The target was an acetyltransferase family protein from Latilactobacillus.

Target sequence: MQTSVIDIRPAQAADARAYLCFLKAVAKETRYVALPAELATLTPLFTEFLIASILESQQDVLLLAFDQQQIVGAIRVNSPTEQGLTHISEVSIAVLKAKWHRGIGSDLMAHLLASVREIGNPRRLELTVQARNHRAIALYKRFGFVTEAQLAAGFYAPETGYIPVVQMCQLMNMDEEI

Starting minibinder sequence: RDEMERALANLGNLSNYASFMRVYRYMKRELKEAIREAERSGAPPSTVRRLKRYLREADQVYEDWMRRRFGDGWRAME

Predicted structure:
Amino acid sequence: MQTSVIDIRPAQAADARAYLCFLKAVAKETRYVALPAELATLTPLFTEFLIASILESQQDVLLLAFDQQQIVGAIRVNSPTEQGLTHISEVSIAVLKAKWHRGIGSDLMAHLLASVREIGNPRRLELTVQARNHRAIALYKRFGFVTEAQLAAGFYAPETGYIPVVQMCQLMNMDEEI
Amino acid sequence: RDEMERALANLGNLSNYASFMRVYRYMKRELKEAIREAERSGAPPSTVRRLKRYLREADQVYEDWMRRRFGDGWRAME
């Protein structure tokens, strides 16, 4: 059991190699994380461009969880650029399996929500999660996400075939009329 | 090894529209700034030509990506 102090902060361009290592390690743990196929071809230079483009964004956020010098978790907000859609942001989160059950996912989510509230732009946060991932769903509900839909065949894994996903959302910065 | 050529290939392989546009715009701006700085500082003409080639390649990646996503009529939607 590992008991190091976890530091959570925004990504910087200098984190590119460590972030790329993290992404590749998470990709080997594909059971719970959908990662793009292009991940296998990413270079450190392109990863620097990815991070730098996020840092310049007014709506996007990338927070990294460090166990000493190793990135062990990440949470990201990604927002569309299309007119009419810029109020919607997609959340994605990953924590290395060896570091599960230490509250890192909770801490990443808490820091992300604080950052989003300070920025003040998104009105709707959304995420997609495998229906079988009951622990993640319970975490998201605790942070105020609610289920909106279950989508059949929303994820494919070699060991299970097609499985459903759950779409969840949280509305922010809106006046709610009850 | 040409790291910029590989980064342009990485850009072209992105599947998400918002991510593609954000990174494309960032790379294009950085290339334009690098060209302006190279010209201002009197860099060798071969350096300026190489940077201008990368900028043209980035624009070609953009056109190819948009055509794959939206078809040959994609410019009418700009």
């Amino acid at each position: 059991m590992q008991t190091s102090v976890i530091d959570i902060r925004p990504a910087q361009a200098a984190d590119a190699r460590a972030y790329l290592c993290f992404l590749k390690a998470v990709a080997k743990e594909t059971r719970y994380v959908a990662l793009p196929a292009e991940l296998a071809t990413l270079t450190p230079l392109f990863t620097e461009f990815l991070i730098a483009s996020i840092l310049e964004s007014q709506q996007d956020v990338l927070l990294l969880a460090f166990d000493q010098q190793q990135i062990v978790g990440a949470i990201r907000v990604n927002s569309p650029t299309e007119q009419g859609l810029t109020h919607i942001s997609e959340v994605s989160i990953a924590v290395l399996k060896a570091k599960w059950h230490r509250g890192i996912g909770s801490d990443l989510m808490a820091h992300l929500l604080a950052s989003v509230r300070e920025i003040g732009n998104p009105r709707r946060l959304e995420l997609t999660v495998q229906a079988r991932n009951h622990r993640a769903i319970a975490l998201y509900k605790r942070f105020g996400f609610v289920t909106e839909a279950q989508l059949a065949a929303g994820f494919y894994a070699p060991e299970t075939g097609y499985i459903p996903v759950v779409q969840m959302c949280q509305l922010m910065n809106m006046d709610e009329e009850i | 090894r040409d790291e910029m050529e590989r980064a342009l290939a990485n850009l072209g392989n992105l599947s998400n529209y918002a991510s593609f546009m954000r990174v494309y715009r960032y790379m294009k701006r950085e290339l334009k700034e690098a060209i302006r700085e190279a010209e201002r500082s009197g860099a060798p003409p071969s350096t300026v030509r190489r940077l201008k080639r990368y900028l043209r390649e980035a624009d070609q990646v953009y056109e190819d990506w948009m055509r794959r996503r939206f078809g040959d009529g994609w410019r009418a939607m700009e």

All structures and binding changes here were computed rather than measured, and reflect how a predictive model judged each variant's interface.

## Step 1: L11M

L11M was predicted to weaken binding greatly, and was not kept. Leu11, in the binder's first helix, had rested against the target's Phe46, whereas methionine only grazed the ring. The branched leucine probably fitted this hydrophobic spot better than a slender, flexible chain. A new hydrogen bond from the binder's Ser19 to the target's Asn78 did not compensate.

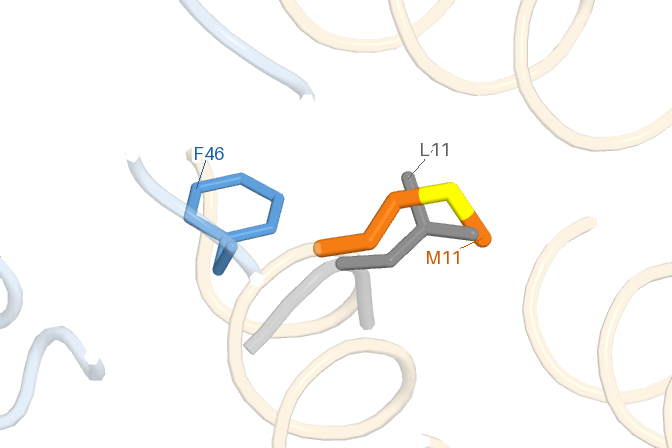
L11M beside the target's Phe46, with the old side chain in gray, the new one in orange and target residues in blue. Dashes in these pictures mark polar contacts in a single prediction; a bond that most other predictions lack is treated as absent in the text.

## Step 2: E3D/L14Q/R29M

E3D/L14Q/R29M ranked far lower than the parent and was discarded. Binder position 3 only brushed the target's Leu45 with either side chain. Gln14, in the loop after the first helix, still lay against the target's Phe46, but brought a polar amide where leucine had offered hydrocarbon. In the second helix, Met29 gave up arginine's salt bridge to the target's Glu56. Either change could have been costly, and together they could not be told apart.

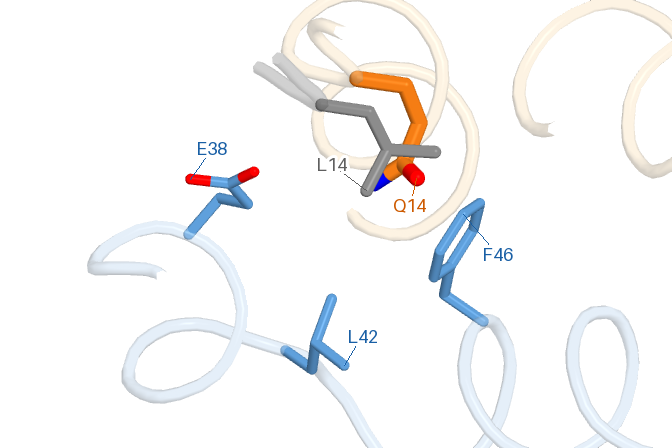
L14Q with the target's Glu38, Leu42 and Phe46.

## Step 3: E57M

E57M was predicted to be helpful, and the variant became the parent. Position 57 lay in the binder's third helix and had no lasting contact with the target as either glutamate or methionine, so the contacts did not explain the gain.

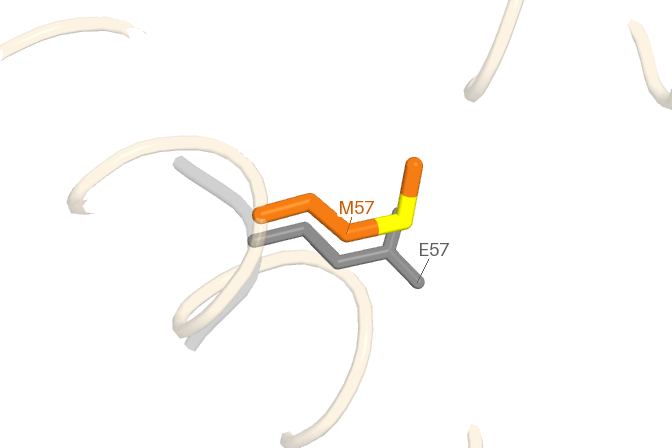
E57M, with no target residue near enough to be drawn.

## Step 4: R22K

R22K was predicted to strengthen binding and was carried forward. Arg22, in the binder's second helix, had formed a salt bridge with the target's Asp60 and a hydrogen bond with Asn78, but also sat near the target's positively charged Arg76. Lysine kept both bonds without that close approach of like charges. It left the target's Ser53, settled against Asp60 and Thr81, and added a hydrogen bond to the backbone of Ser79. Its compact ammonium group seemed to suit this polar site better than arginine's broad guanidinium.

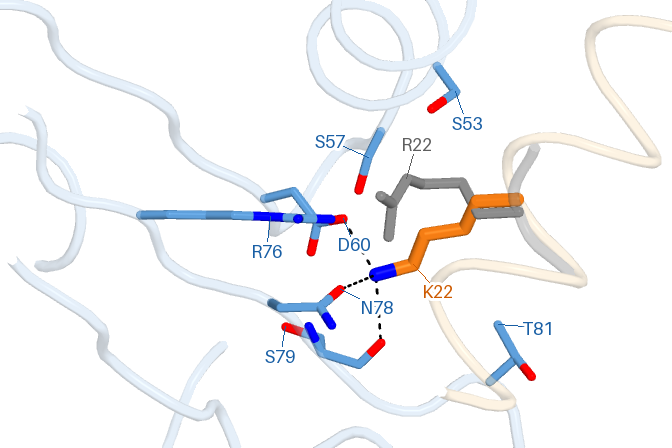
R22K among the target's Ser53, Ser57, Asp60, Arg76, Asn78, Ser79 and Thr81.

## Step 5: Y17A

Y17A was predicted to be harmless but no improvement, so the parent stayed. Tyr17, early in the binder's second helix, had leaned on the target's Glu82, and alanine made no persistent contact. A large ring touching the target evidently could still be dispensable.

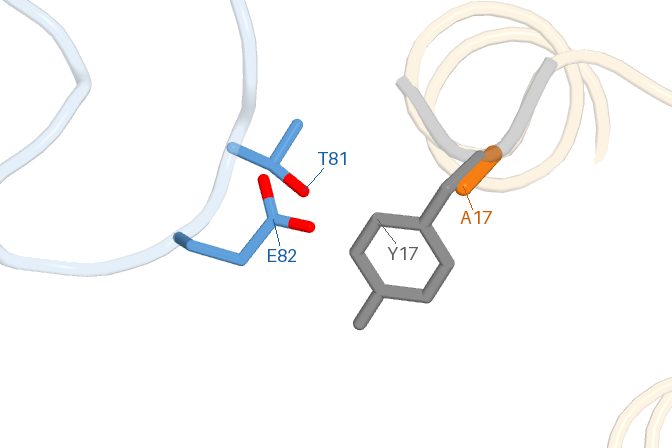
Y17A near the target's Thr81 and Glu82.

## Step 6: N13H/S19T/R29Y

N13H/S19T/R29Y ranked level with the parent and was not adopted. His13, at the end of the binder's first helix, made fuller contact with the target's Glu38 than asparagine had, while the binder's Ser15 lost its hydrogen bonds to that residue. Thr19 retained serine's hydroxyl and its hydrogen bonds to the target's Arg76 and Asn78. Tyr29 gave up the salt bridge to the target's Glu56. Gains may have masked losses, but the bridge appeared nonessential, which cast more suspicion on L14Q in step 2.

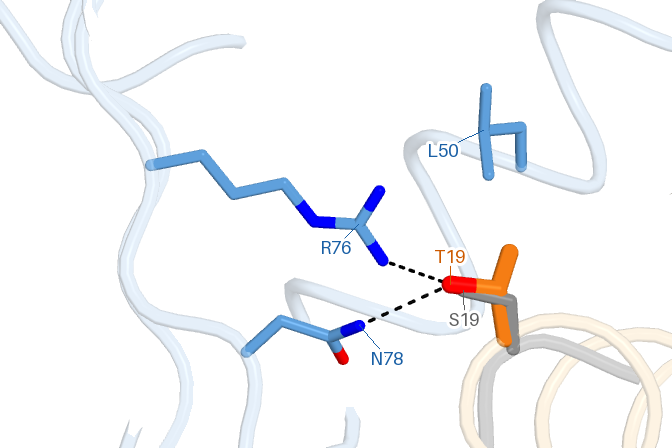
S19T with the target's Leu50, Arg76 and Asn78.

## Step 7: A7R

With A7R, the design was expected to be a much weaker binder, and the edit was dropped. Ala7, in the binder's first helix, had nestled against the target's Leu45, Phe46 and Phe49. The arginine variant could not be placed reliably on the target. A long, charged side chain probably had no room where a methyl group had met this hydrophobic patch.

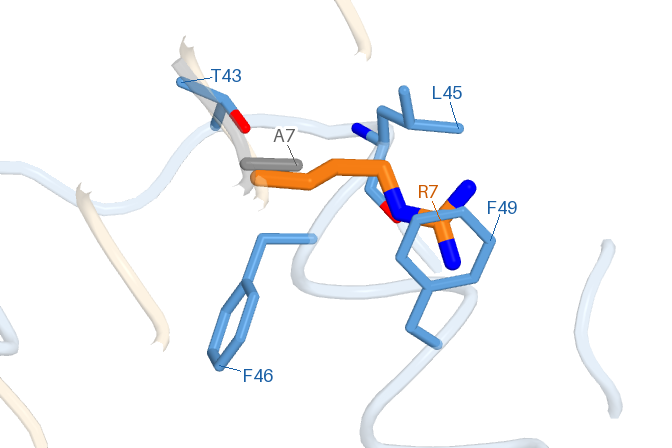
A7R, laid onto the earlier design's pose, with the target's Thr43, Leu45, Phe46 and Phe49.

## Step 8: L14Y/R25A/R29M

L14Y/R25A/R29M was predicted to diminish binding sharply and was set aside. Its binding mode was too uncertain for new contacts to be read. In the parent, Leu14 had pressed on the target's Phe46, Arg25 had only skimmed Thr81, and Arg29 had paired with Glu56. Since step 6 had tolerated losing that pair, a bulky tyrosine at binder position 14 was the likeliest cause, though it was not tested alone.

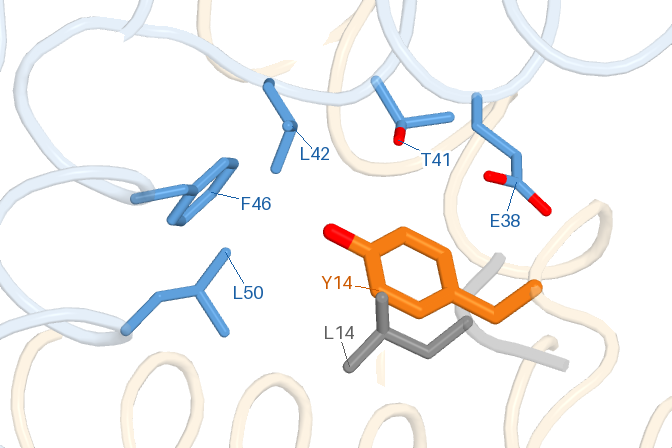
L14Y with the target's Glu38, Thr41, Leu42, Phe46 and Leu50.

## Step 9: N10G

N10G was predicted to be harmful, and the parent was retained. From the binder's first helix, Asn10 had lain against the target's Leu42 and Phe46 and hydrogen-bonded to both the backbone and side chain of Thr43. Glycine made only glancing contact with the target's Thr41 and Phe46. The binder's Asn13 gained a hydrogen bond to Thr41, while its Ser15 lost one to Glu38. Removing the amide probably released an anchor on this target loop, and glycine may also have loosened the helix.

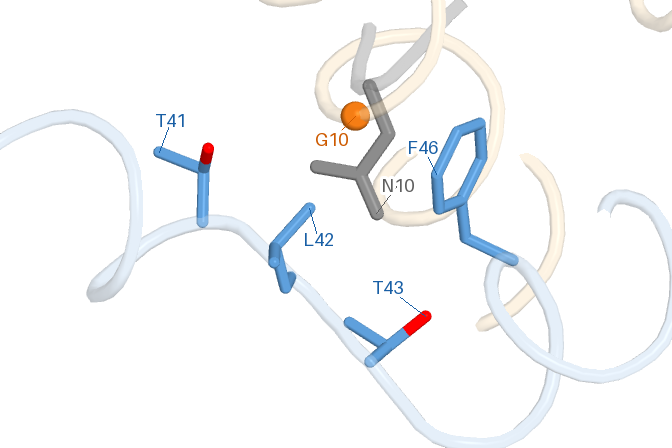
N10G with the target's Thr41, Leu42, Thr43 and Phe46.

## Step 10: K22H

K22H ranked far below the parent and was not kept. Histidine still touched the target's Thr81, but lost lysine's salt bridge to Asp60 and hydrogen bonds to Asn78 and the Ser79 backbone. The binder's Ser15 also lost a hydrogen bond to the target's Glu38. Shorter and mostly uncharged, histidine apparently lacked the reach and charge for this site.

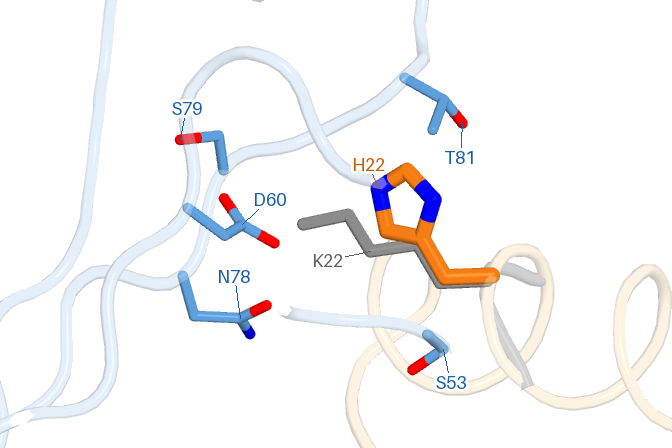
K22H with the target's Ser53, Asp60, Asn78, Ser79 and Thr81.

## Step 11: Y17T/K22D/R25S

A large loss of binding was predicted for Y17T/K22D/R25S, which was discarded. The binder's Thr17 and Ser25 no longer engaged the target's Glu82 and Thr81, but the first contact had seemed expendable and the second was faint. Asp22 lost all of lysine's bonds and put a negative charge beside the target's Asp60. That switch from attraction to repulsion probably dominated, despite a new contact between the binder's Met4 and the target's Leu45.

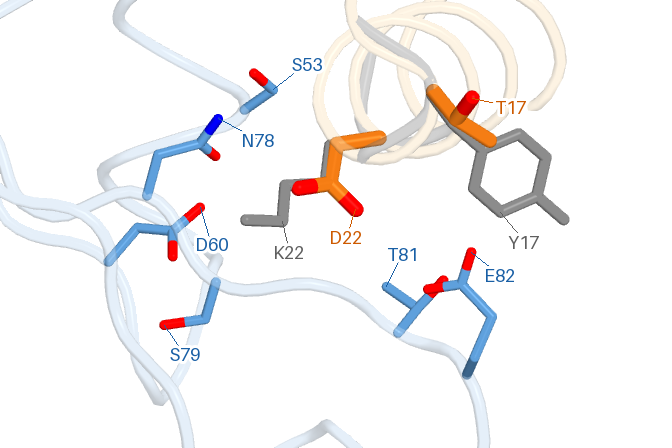
K22D and Y17T with the target's Ser53, Asp60, Asn78, Ser79, Thr81 and Glu82.

## Step 12: N16Q/K22R/V23S

N16Q/K22R/V23S was expected to be a far weaker binder and went no further. No dependable arrangement of the complex emerged. The edits lengthened the binder's loop residue Asn16, which had hydrogen-bonded to the target's Asn78, undid step 4, and put a small polar residue where Val23 had met the target's Phe46 and Leu50. Earlier designs had docked with Arg22, so the reversal alone was unlikely to explain the result.

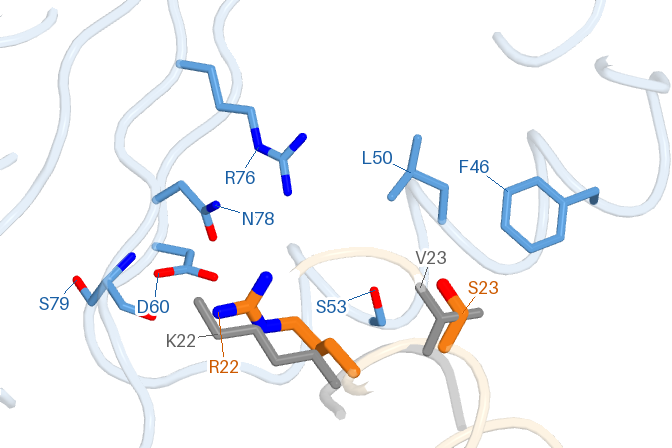
K22R and V23S, laid onto the earlier design's pose, with the target's Phe46, Leu50, Ser53, Asp60, Arg76, Asn78 and Ser79.

## Step 13: E3R/R6M/Y17D

E3R/R6M/Y17D was predicted to leave binding essentially unchanged, and the parent stayed. Binder position 3 remained at the fringe of the target's Leu45 despite the reversed charge. Met6 lay against the target's Thr43 as arginine had, suggesting that this contact needed no charge. Asp17 lost tyrosine's contact with the target's Glu82, a loss already tolerated in step 5.

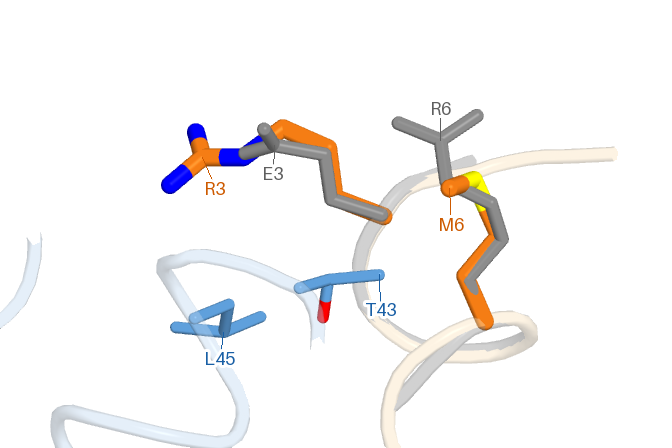
R6M and E3R with the target's Thr43 and Leu45.

## Step 14: L11F

L11F was predicted to weaken binding and was dropped. Phenylalanine still met the target's Phe46, but the binder's Val23 lost its hold on that ring, and its Ser15 lost the hydrogen bonds to the target's Glu38. The larger side chain may have displaced its neighbors. Together with step 1, this suggested that leucine's shape mattered as well as its hydrophobicity.

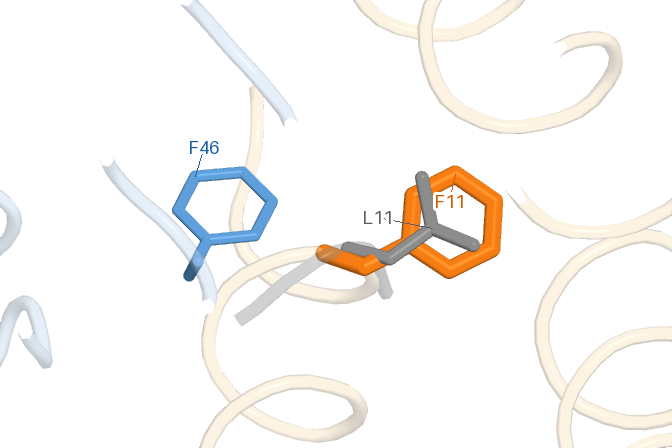
L11F beside the target's Phe46.

## Step 15: V23A

V23A ranked much lower, so valine was retained. From the binder's second helix, Val23 had touched both Phe46 and Leu50 of the target, while alanine reached only Phe46. The binder's Glu30 also came near the like-charged Glu56 of the target. Trimming valine probably left a gap in the hydrophobic interface, which would also implicate V23S in step 12.

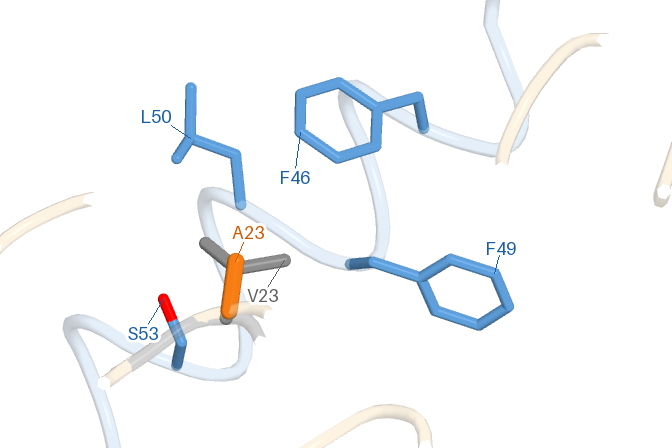
V23A with the target's Phe46, Phe49, Leu50 and Ser53.

## Step 16: S19T/M21L/E30M

S19T/M21L/E30M was predicted to boost binding and was kept. All three edits lay in the binder's second helix. Thr19 preserved the hydrogen bonds to the target's Arg76 and Asn78, and Leu21, like methionine, only brushed Thr81. Glu30 had made no lasting contact in the parent, whereas Met30 reached the target's Phe49. Extending the hydrophobic contact while removing an acid near the target's Glu56 was a plausible source of the gain, but no variant isolated it.

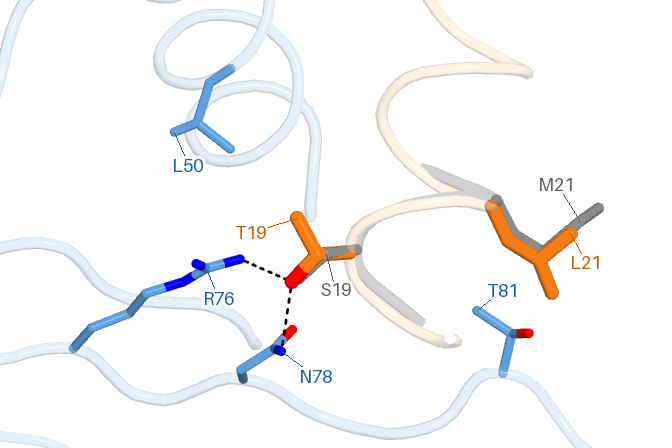
S19T and M21L with the target's Leu50, Arg76, Asn78 and Thr81.

## What the predictions favored

The best design carried S19T/M21L/R22K/E30M/E57M and ranked far higher than the start, with a confidently predicted interface.

Final sequence: RDEMERALANLGNLSNYATFLKVYRYMKRMLKEAIREAERSGAPPSTVRRLKRYLRMADQVYEDWMRRRFGDGWRAME

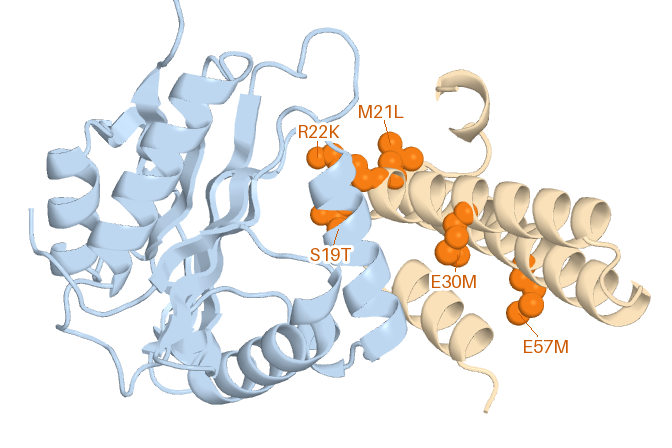
The final complex, with the target in pale blue, the binder in pale orange and side chains that differ from the start as orange spheres.

The predictions favored closely fitted hydrophobic side chains around the target's Phe46, Phe49 and Leu50: a small Ala7, leucine at binder position 11 and probably 14, and the branched Val23. The binder's Met4, Tyr26, Met27 and Met30 covered Phe49, though none was tested alone.

Beside this patch, the predictions favored Lys22 to pair with the target's Asp60 and hydrogen-bond to Asn78 and the Ser79 backbone, and Asn10 to hold the target's Thr43. Either serine or threonine at binder position 19 supplied a hydroxyl for the target's Arg76 and Asn78. Binder position 17 was permissive, as 3, 6 and 29 appeared to be in combined edits.

The changes to avoid were bulk and charge at binder position 7, a different hydrophobic shape at 11, a smaller residue at 23, removal of the side chain at 10, loss of the positive charge at 22, and probably a polar or aromatic residue at 14.